Q: The target is a PD(D/E)XK endonuclease domain-containing protein from Natrialbaceae, with this sequence: MSSGESTNEKGERNEREAANILGRVYGKGNVDKVDAYSNTDPLGFIDVLAAKDPWPVRFVQVKTNRFPPKQQLEYAATADKFDESVCPEVWVRVDREGWRFYEFVGEPGEWHCYLEMDTCDYEATVEAFREAVGFYGGGT

The starting minibinder is: GRTIPARITLFNPEASRPPRVVDVAVTVDEDVADNDDVSDLALLDLAEVQAQGAEGLSPKAIRRLALIAIRRHRRRR

Computed backbone of the complex, before any changes:
Amino acid sequence: MSSGESTNEKGERNEREAANILGRVYGKGNVDKVDAYSNTDPLGFIDVLAAKDPWPVRFVQVKTNRFPPKQQLEYAATADKFDESVCPEVWVRVDREGWRFYEFVGEPGEWHCYLEMDTCDYEATVEAFREAVGFYGGGT
Amino acid sequence: GRTIPARITLFNPEASRPPRVVDVAVTVDEDVADNDDVSDLALLDLAEVQAQGAEGLSPKAIRRLALIAIRRHRRRR
């Protein structure tokens, strides 16, 4: 990180990794990474989205290292605008520890951490996420 | 009917609020619960939801917790 990668480059890498993780479960053609230089994100929340019936529509905000209380409140206000058919989430990539996956619940918990990795290993993360979000038994 | 129970610990290591345990029970007909063609949201719309430890949670928050319970139940193993 500090060895020549800018904060912007690191954020972009983490967004790409999040999109790749989602793509491993939803299928690459069903995942889209929102361009940071575009006006296509009118709510200012969505870095990556995934949609494929019958899987829930997932809107992901990607953070690096921290999810501070002010941002938790700001993102909760945005997430609260969506009905339950949408899964607003915040994925935090913590240096040397791995990803933390938060889902929106609402007051008073607001953000619930449903998966916390203890490794940065990509394949382990994909498999843990696949297991955590497999919603349909038997049907495939 | 089928009752789908879940104990959900609302946990956020970066929040100032202490962890909170909510016990959710989603009750629905077995035919619906076992039907993979019924989406999680459709199942919830057909279900009765009871929650303990949910003081102060909005109806929307309780429905999101119920969806967590449903998704855990349907999770592939």

A: All structures and binding effects here are computed estimates that only experiments could confirm.

Q: Are A61K and R76A together good or bad for predicted binding?

A: Bad, so the starting design remains the reference. In the binder's third helix, Ala61 rests against target Val105 and Gly106, while Arg76 only grazes Tyr136 and Thr140. The variant has no reliable placement. A long, charged lysine may not fit alanine's space, though either substitution could be responsible.

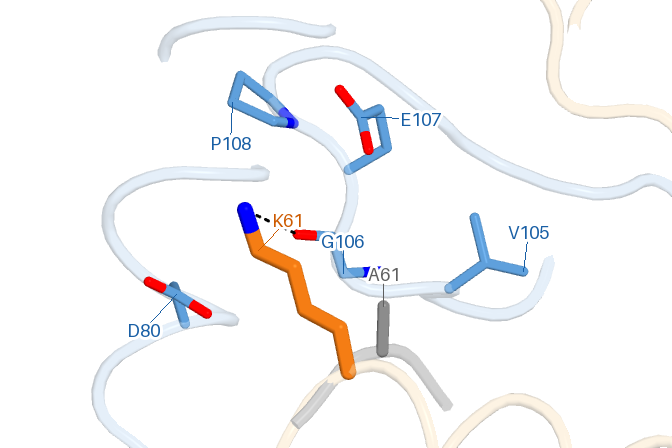
A61K near target Val105 and Gly106, with the old side chain gray, the new one orange and target residues blue. Only one of the repeated predictions is pictured each time, with dashes for its possible hydrogen bonds; some don't hold up in repeat predictions, and the text doesn't count them.

Q: How does predicted affinity change with P13S and S16G?

A: It rises sharply, and this variant becomes the reference. Binder loop residue Pro13 lies against target Tyr102, but neither new residue makes a lasting contact. Elsewhere, binder Thr9 loses its backbone hydrogen bond to target His112, Ile8 settles against that histidine, Arg20 forms a salt bridge with target Glu110, and Asp40 meets target Tyr136. A more flexible loop may let the binder seat itself differently.

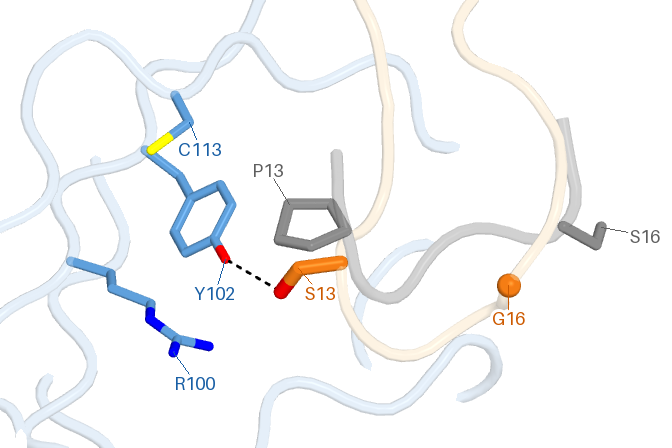
P13S and S16G near target Arg100, Tyr102 and Cys113.

Q: Is modelled binding diminished by L46R and R74H?

A: Yes, greatly, and the binder's position becomes uncertain. Leu46, in its second helix, has no steady target contact, so a charge there might disturb the binder's own fold. In the third helix, Arg74 leans on target Tyr136, which a shorter histidine may struggle to reach.

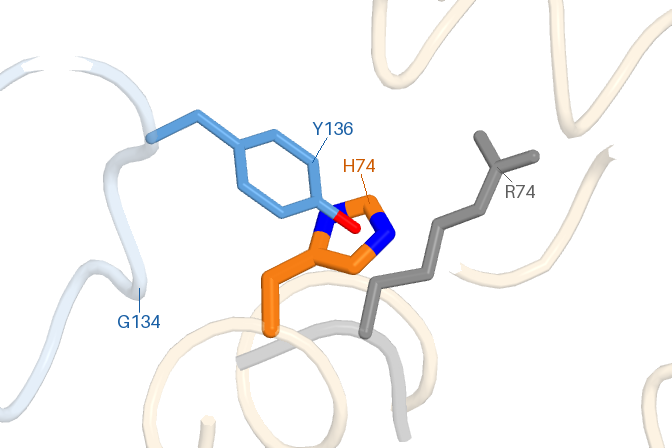
R74H near target Gly134 and Tyr136.

Q: Would N12S with R74H give the target a stronger partner than the reference?

A: No, a far weaker one is predicted, with no dependable docking. Binder loop residue Asn12 hydrogen-bonds to target Gln72, and serine may be too short to do so. R74H now appears in two poor variants, which makes it suspect, but it is never tested alone.

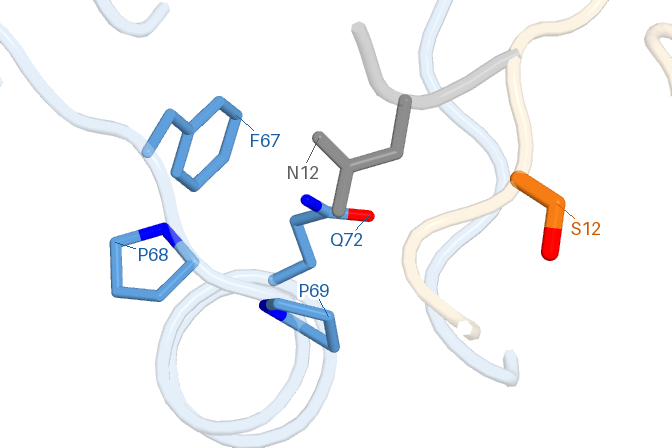
N12S overlaid on the reference pose, near target Phe67, Pro69 and Gln72.

Q: Would A15G and L65M tighten or loosen the predicted grip?

A: Loosen it considerably, leaving no clear bound arrangement. Binder Ala15 only brushes target Pro69 from the loop, whereas Leu65, in the third helix, presses on target Val105. Methionine is also hydrophobic but may match that surface less well, or another glycine may leave the loop too mobile.

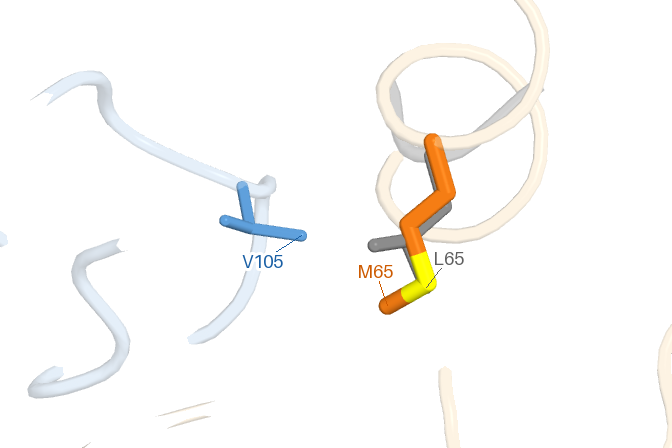
L65M beside target Val105.

Q: In which direction does computed binding move with E14D and L65A?

A: Steeply downward, with no trustworthy pose. Binder loop residue Glu14 now only skims target Arg66, Phe67, Pro68 and Gln72. The likelier cause is that alanine removes most of the hydrophobic side chain that binder Leu65 sets against target Val105.

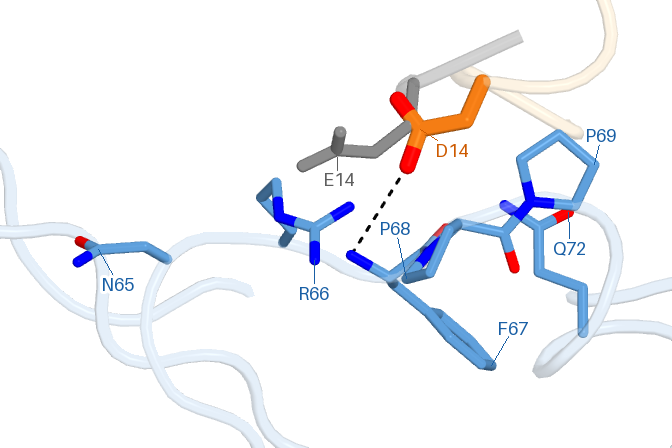
E14D near target Arg66, Phe67, Pro68 and Gln72.

Q: Are L65V and L67V good or bad for predicted binding?

A: Very bad, and the model cannot settle on a complex. These third-helix leucines of the binder touch target Val105 and Glu84, respectively. Valine is shorter and less suited to helices. Methionine, alanine and valine at position 65 all accompany large losses, suggesting that leucine's shape matters, although each comes with another substitution.

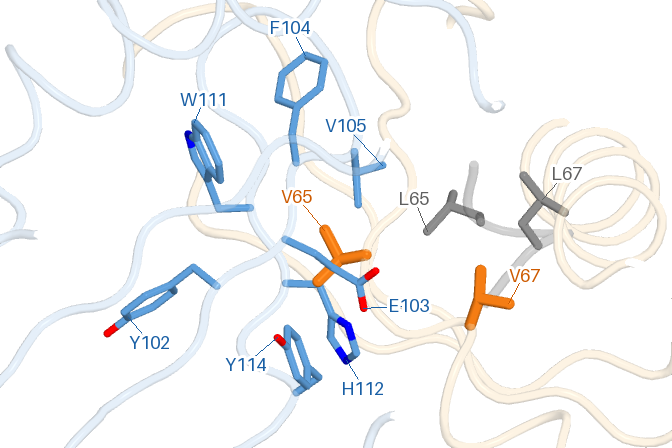
L65V and L67V overlaid on the reference pose, near target Glu103, Phe104 and Val105.

Q: What happens to predicted affinity with L10A and R64D?

A: It falls heavily, and no convincing pose remains. Leu10, on the binder's first strand, covers target Val105, Glu110 and His112. Third-helix Arg64 hydrogen-bonds to the backbone of target Phe82, Asp83 and Val86 and lies against Glu84, Phe104 and Val105. Alanine offers less packing surface, while aspartate cannot donate those bonds and brings negative charge to an acidic loop. Both probably hurt.

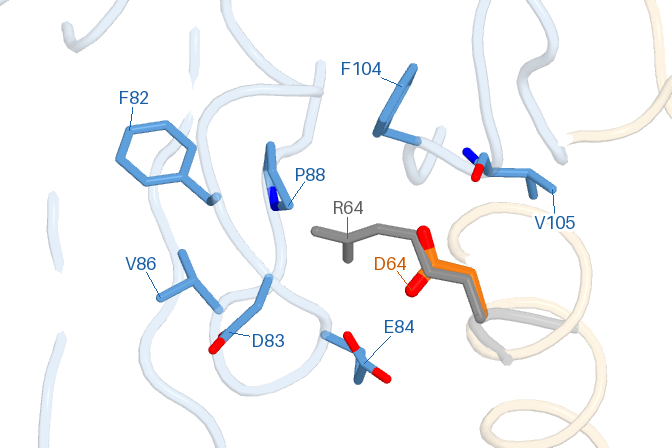
R64D overlaid on the reference pose, near target Phe82, Asp83, Glu84 and Val86.

Q: Do F11M and D40P diminish modelled binding?

A: No, they enhance it, and this variant becomes the reference. Binder loop residue Met11 keeps the backbone hydrogen bond that Phe11 makes with target Trp111 and adds packing against Gln72, Tyr102 and Trp111. Its flexible side chain may fit where a rigid ring does not. In the binder's second helix, Pro40 touches target Tyr136 as Asp40 does, so the contacts point toward methionine without isolating it.

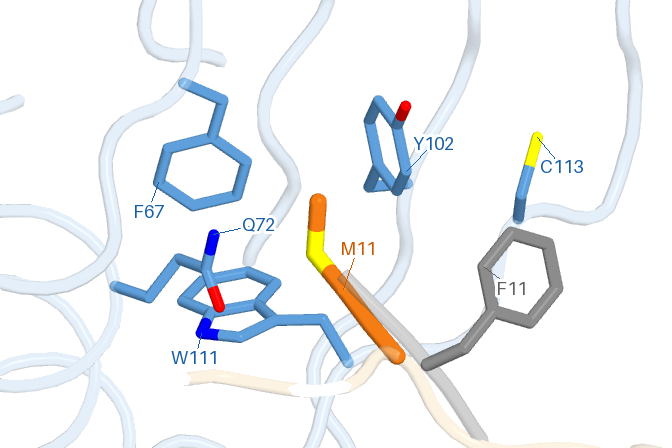
F11M among target Gln72, Tyr102 and Trp111.

Q: Do P40M and I68V make a stronger partner for the target?

A: No, a much weaker one is expected. Binder Pro40 rests on target Tyr136, but Met40 only grazes Phe135. In the third helix, Ile68 sits against target Glu103 and His112, which the smaller valine scarcely reaches. The salt bridge from binder Arg20 to target Glu110 also disappears. Looser packing at both sites plausibly explains the loss.

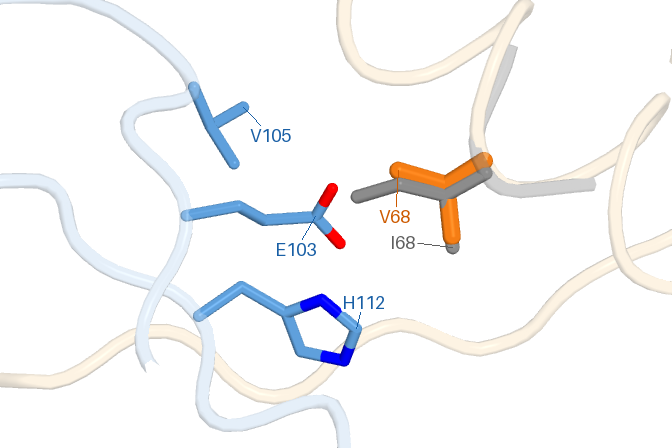
I68V near target Glu103, Val105 and His112.

Q: Would S13A and L57F tighten or loosen the predicted hold?

A: Neither, likely, so the reference stays. Both binder loop positions go from glancing contacts to closer packing, Ala13 against target Leu73 and Phe57 against target Val105 and Glu110. The contacts do not explain why this brings no gain.

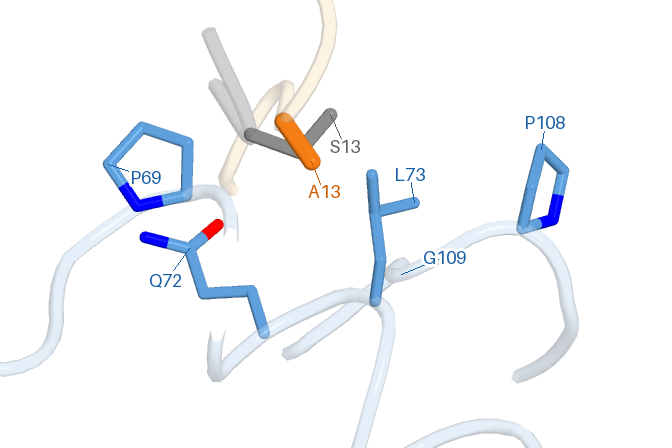
S13A near target Pro69, Gln72 and Leu73.

Q: Which way does computed binding shift with L44I and R63L?

A: Far downward, without a reliable placement. Binder Leu44, in the second helix, hardly touches target Glu84, but third-helix Arg63 packs against it and forms a salt bridge. Leucine cannot pair with that charge, a plausible cause, though isoleucine at 44 could also strain its helix.

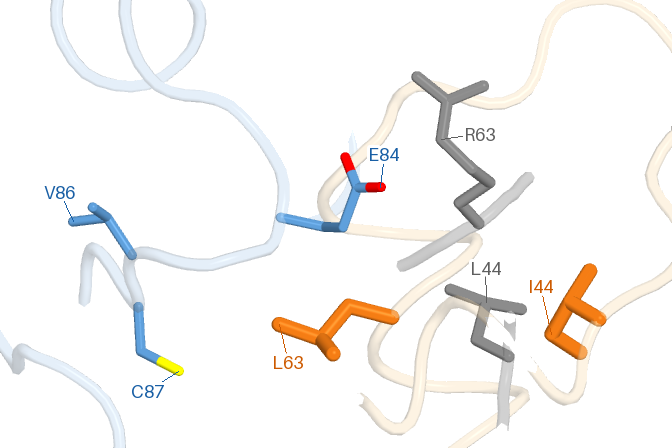
R63L and L44I overlaid on the reference pose, near target Glu84, Val86 and Cys87.

Q: Are S13Q and R64Q good or bad for predicted binding?

A: Very bad, with the docking left unresolved. Binder Ser13 makes only faint contacts, so suspicion falls on Arg64. Glutamine can donate hydrogen bonds but lacks arginine's reach and positive charge. Together with the aspartate variant, this suggests that the target's backbone oxygens at Phe82, Asp83 and Val86 favor arginine.

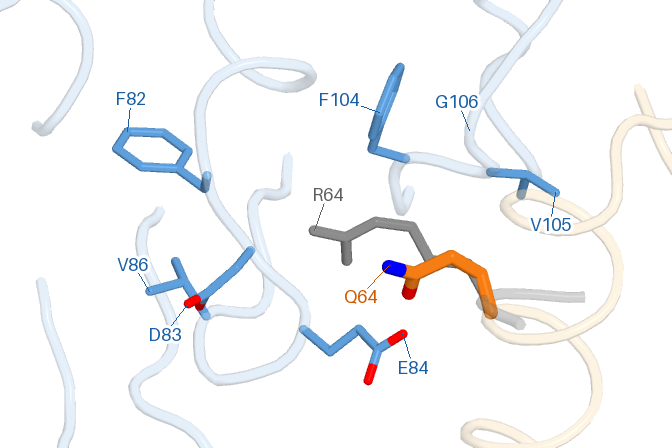
R64Q near target Phe82, Asp83, Glu84 and Val86.

Q: How does predicted affinity respond to S13M and L67K?

A: It holds about steady, and the reference is kept. Binder Met13 merely brushes target Pro69 and Gln72, much like serine. Binder Lys67 preserves leucine's packing on target Glu84 and adds a hydrogen bond to its backbone. Both positions seem to tolerate some change, and the extra bond brings no evident net benefit.

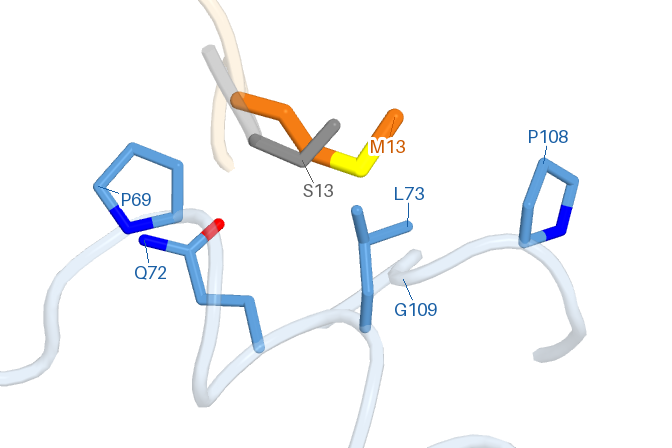
S13M near target Pro69, Gln72 and Leu73.

Q: Is modelled binding diminished by L10W and L44M?

A: Yes, severely, and no credible complex emerges. Tryptophan may be too bulky for binder Leu10's place against target Val105, Glu110 and His112. With alanine also faring poorly, a medium-sized side chain looks preferable. However, both variants that replace binder Leu44 also lose heavily, so it may matter despite its slight target contact.

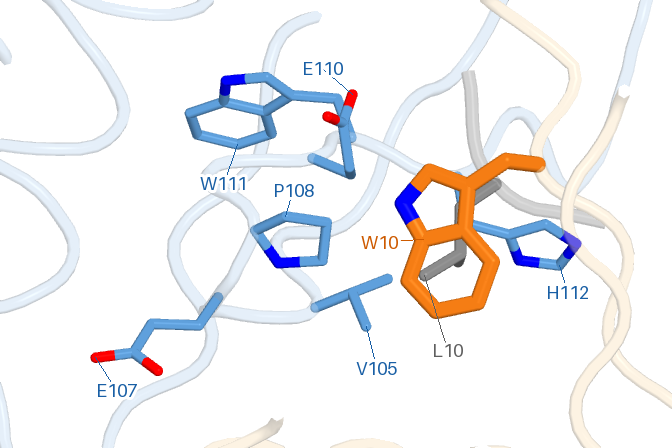
L10W near target Val105, Glu110 and His112.

Q: Would D36L and K60W give the target a stronger partner?

A: No, a far weaker one is predicted, with no secure pose. Binder loop residue Asp36 only skims target Gly137 through Gly139. Third-helix Lys60 forms a salt bridge with target Asp80, hydrogen-bonds to the backbone of Asp80 and Phe82, and rests on Asp83. A bulky, neutral tryptophan probably cannot replace that network.

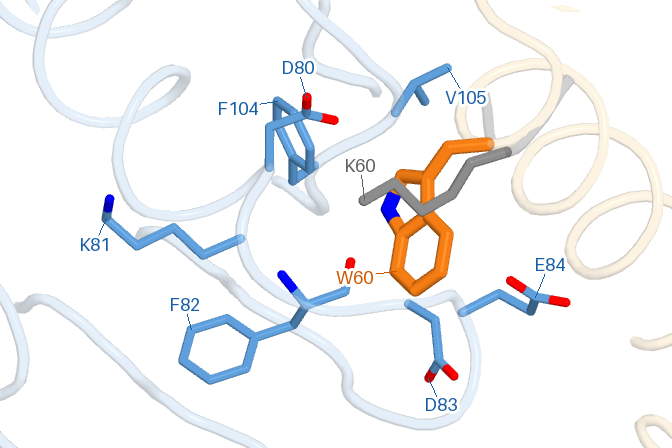
K60W overlaid on the reference pose, near target Asp80, Phe82 and Asp83.

Q: Which design comes out best overall?

A: The round nine reference, carrying F11M, P13S, S16G and D40P. It is predicted to bind far better than the start, with a confidently modelled interface.

Its sequence is: GRTIPARITLMNSEAGRPPRVVDVAVTVDEDVADNDDVSPLALLDLAEVQAQGAEGLSPKAIRRLALIAIRRHRRRR

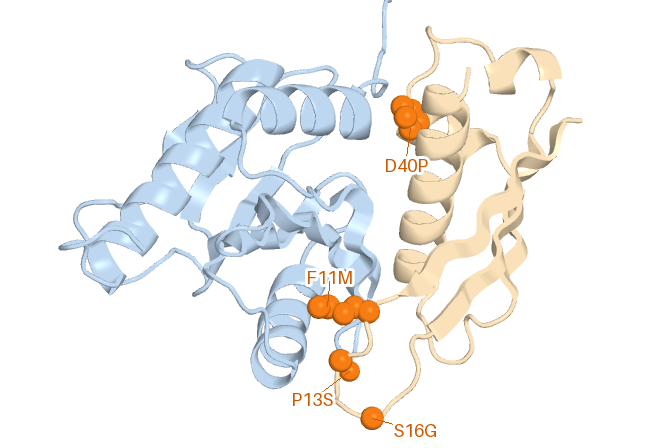
The final complex, with the target pale blue, the binder pale orange and side chains that differ from the start as orange spheres.

Q: What does this target want from a binder?

A: The predictions favor long, positive side chains at binder positions 60, 63 and 64, facing the target's acidic stretch from Asp80 to Val86. Binder Arg20 and Arg71 add salt bridges to target Glu110 and Glu103.

They also favor closely fitted hydrophobic residues over target Val105 and His112: binder Ile8, Leu10, Ala61, Leu65 and Ile68. Binder Met11 supplies packing and a backbone bond at target Trp111, Pro40 meets target Tyr136, and the nearby Arg74 rests on target Phe135. The binder's loop does best with Ser13 and Gly16 in place of the original proline and serine, though position 13 also accepts alanine or methionine.

Because substitutions come in pairs, individual roles remain inferences. Still, the predictions argue against removing the third helix's positive charges at 60, 63, 64 and 74, enlarging Ala61, shrinking Ile68, or replacing Leu10 or Leu65.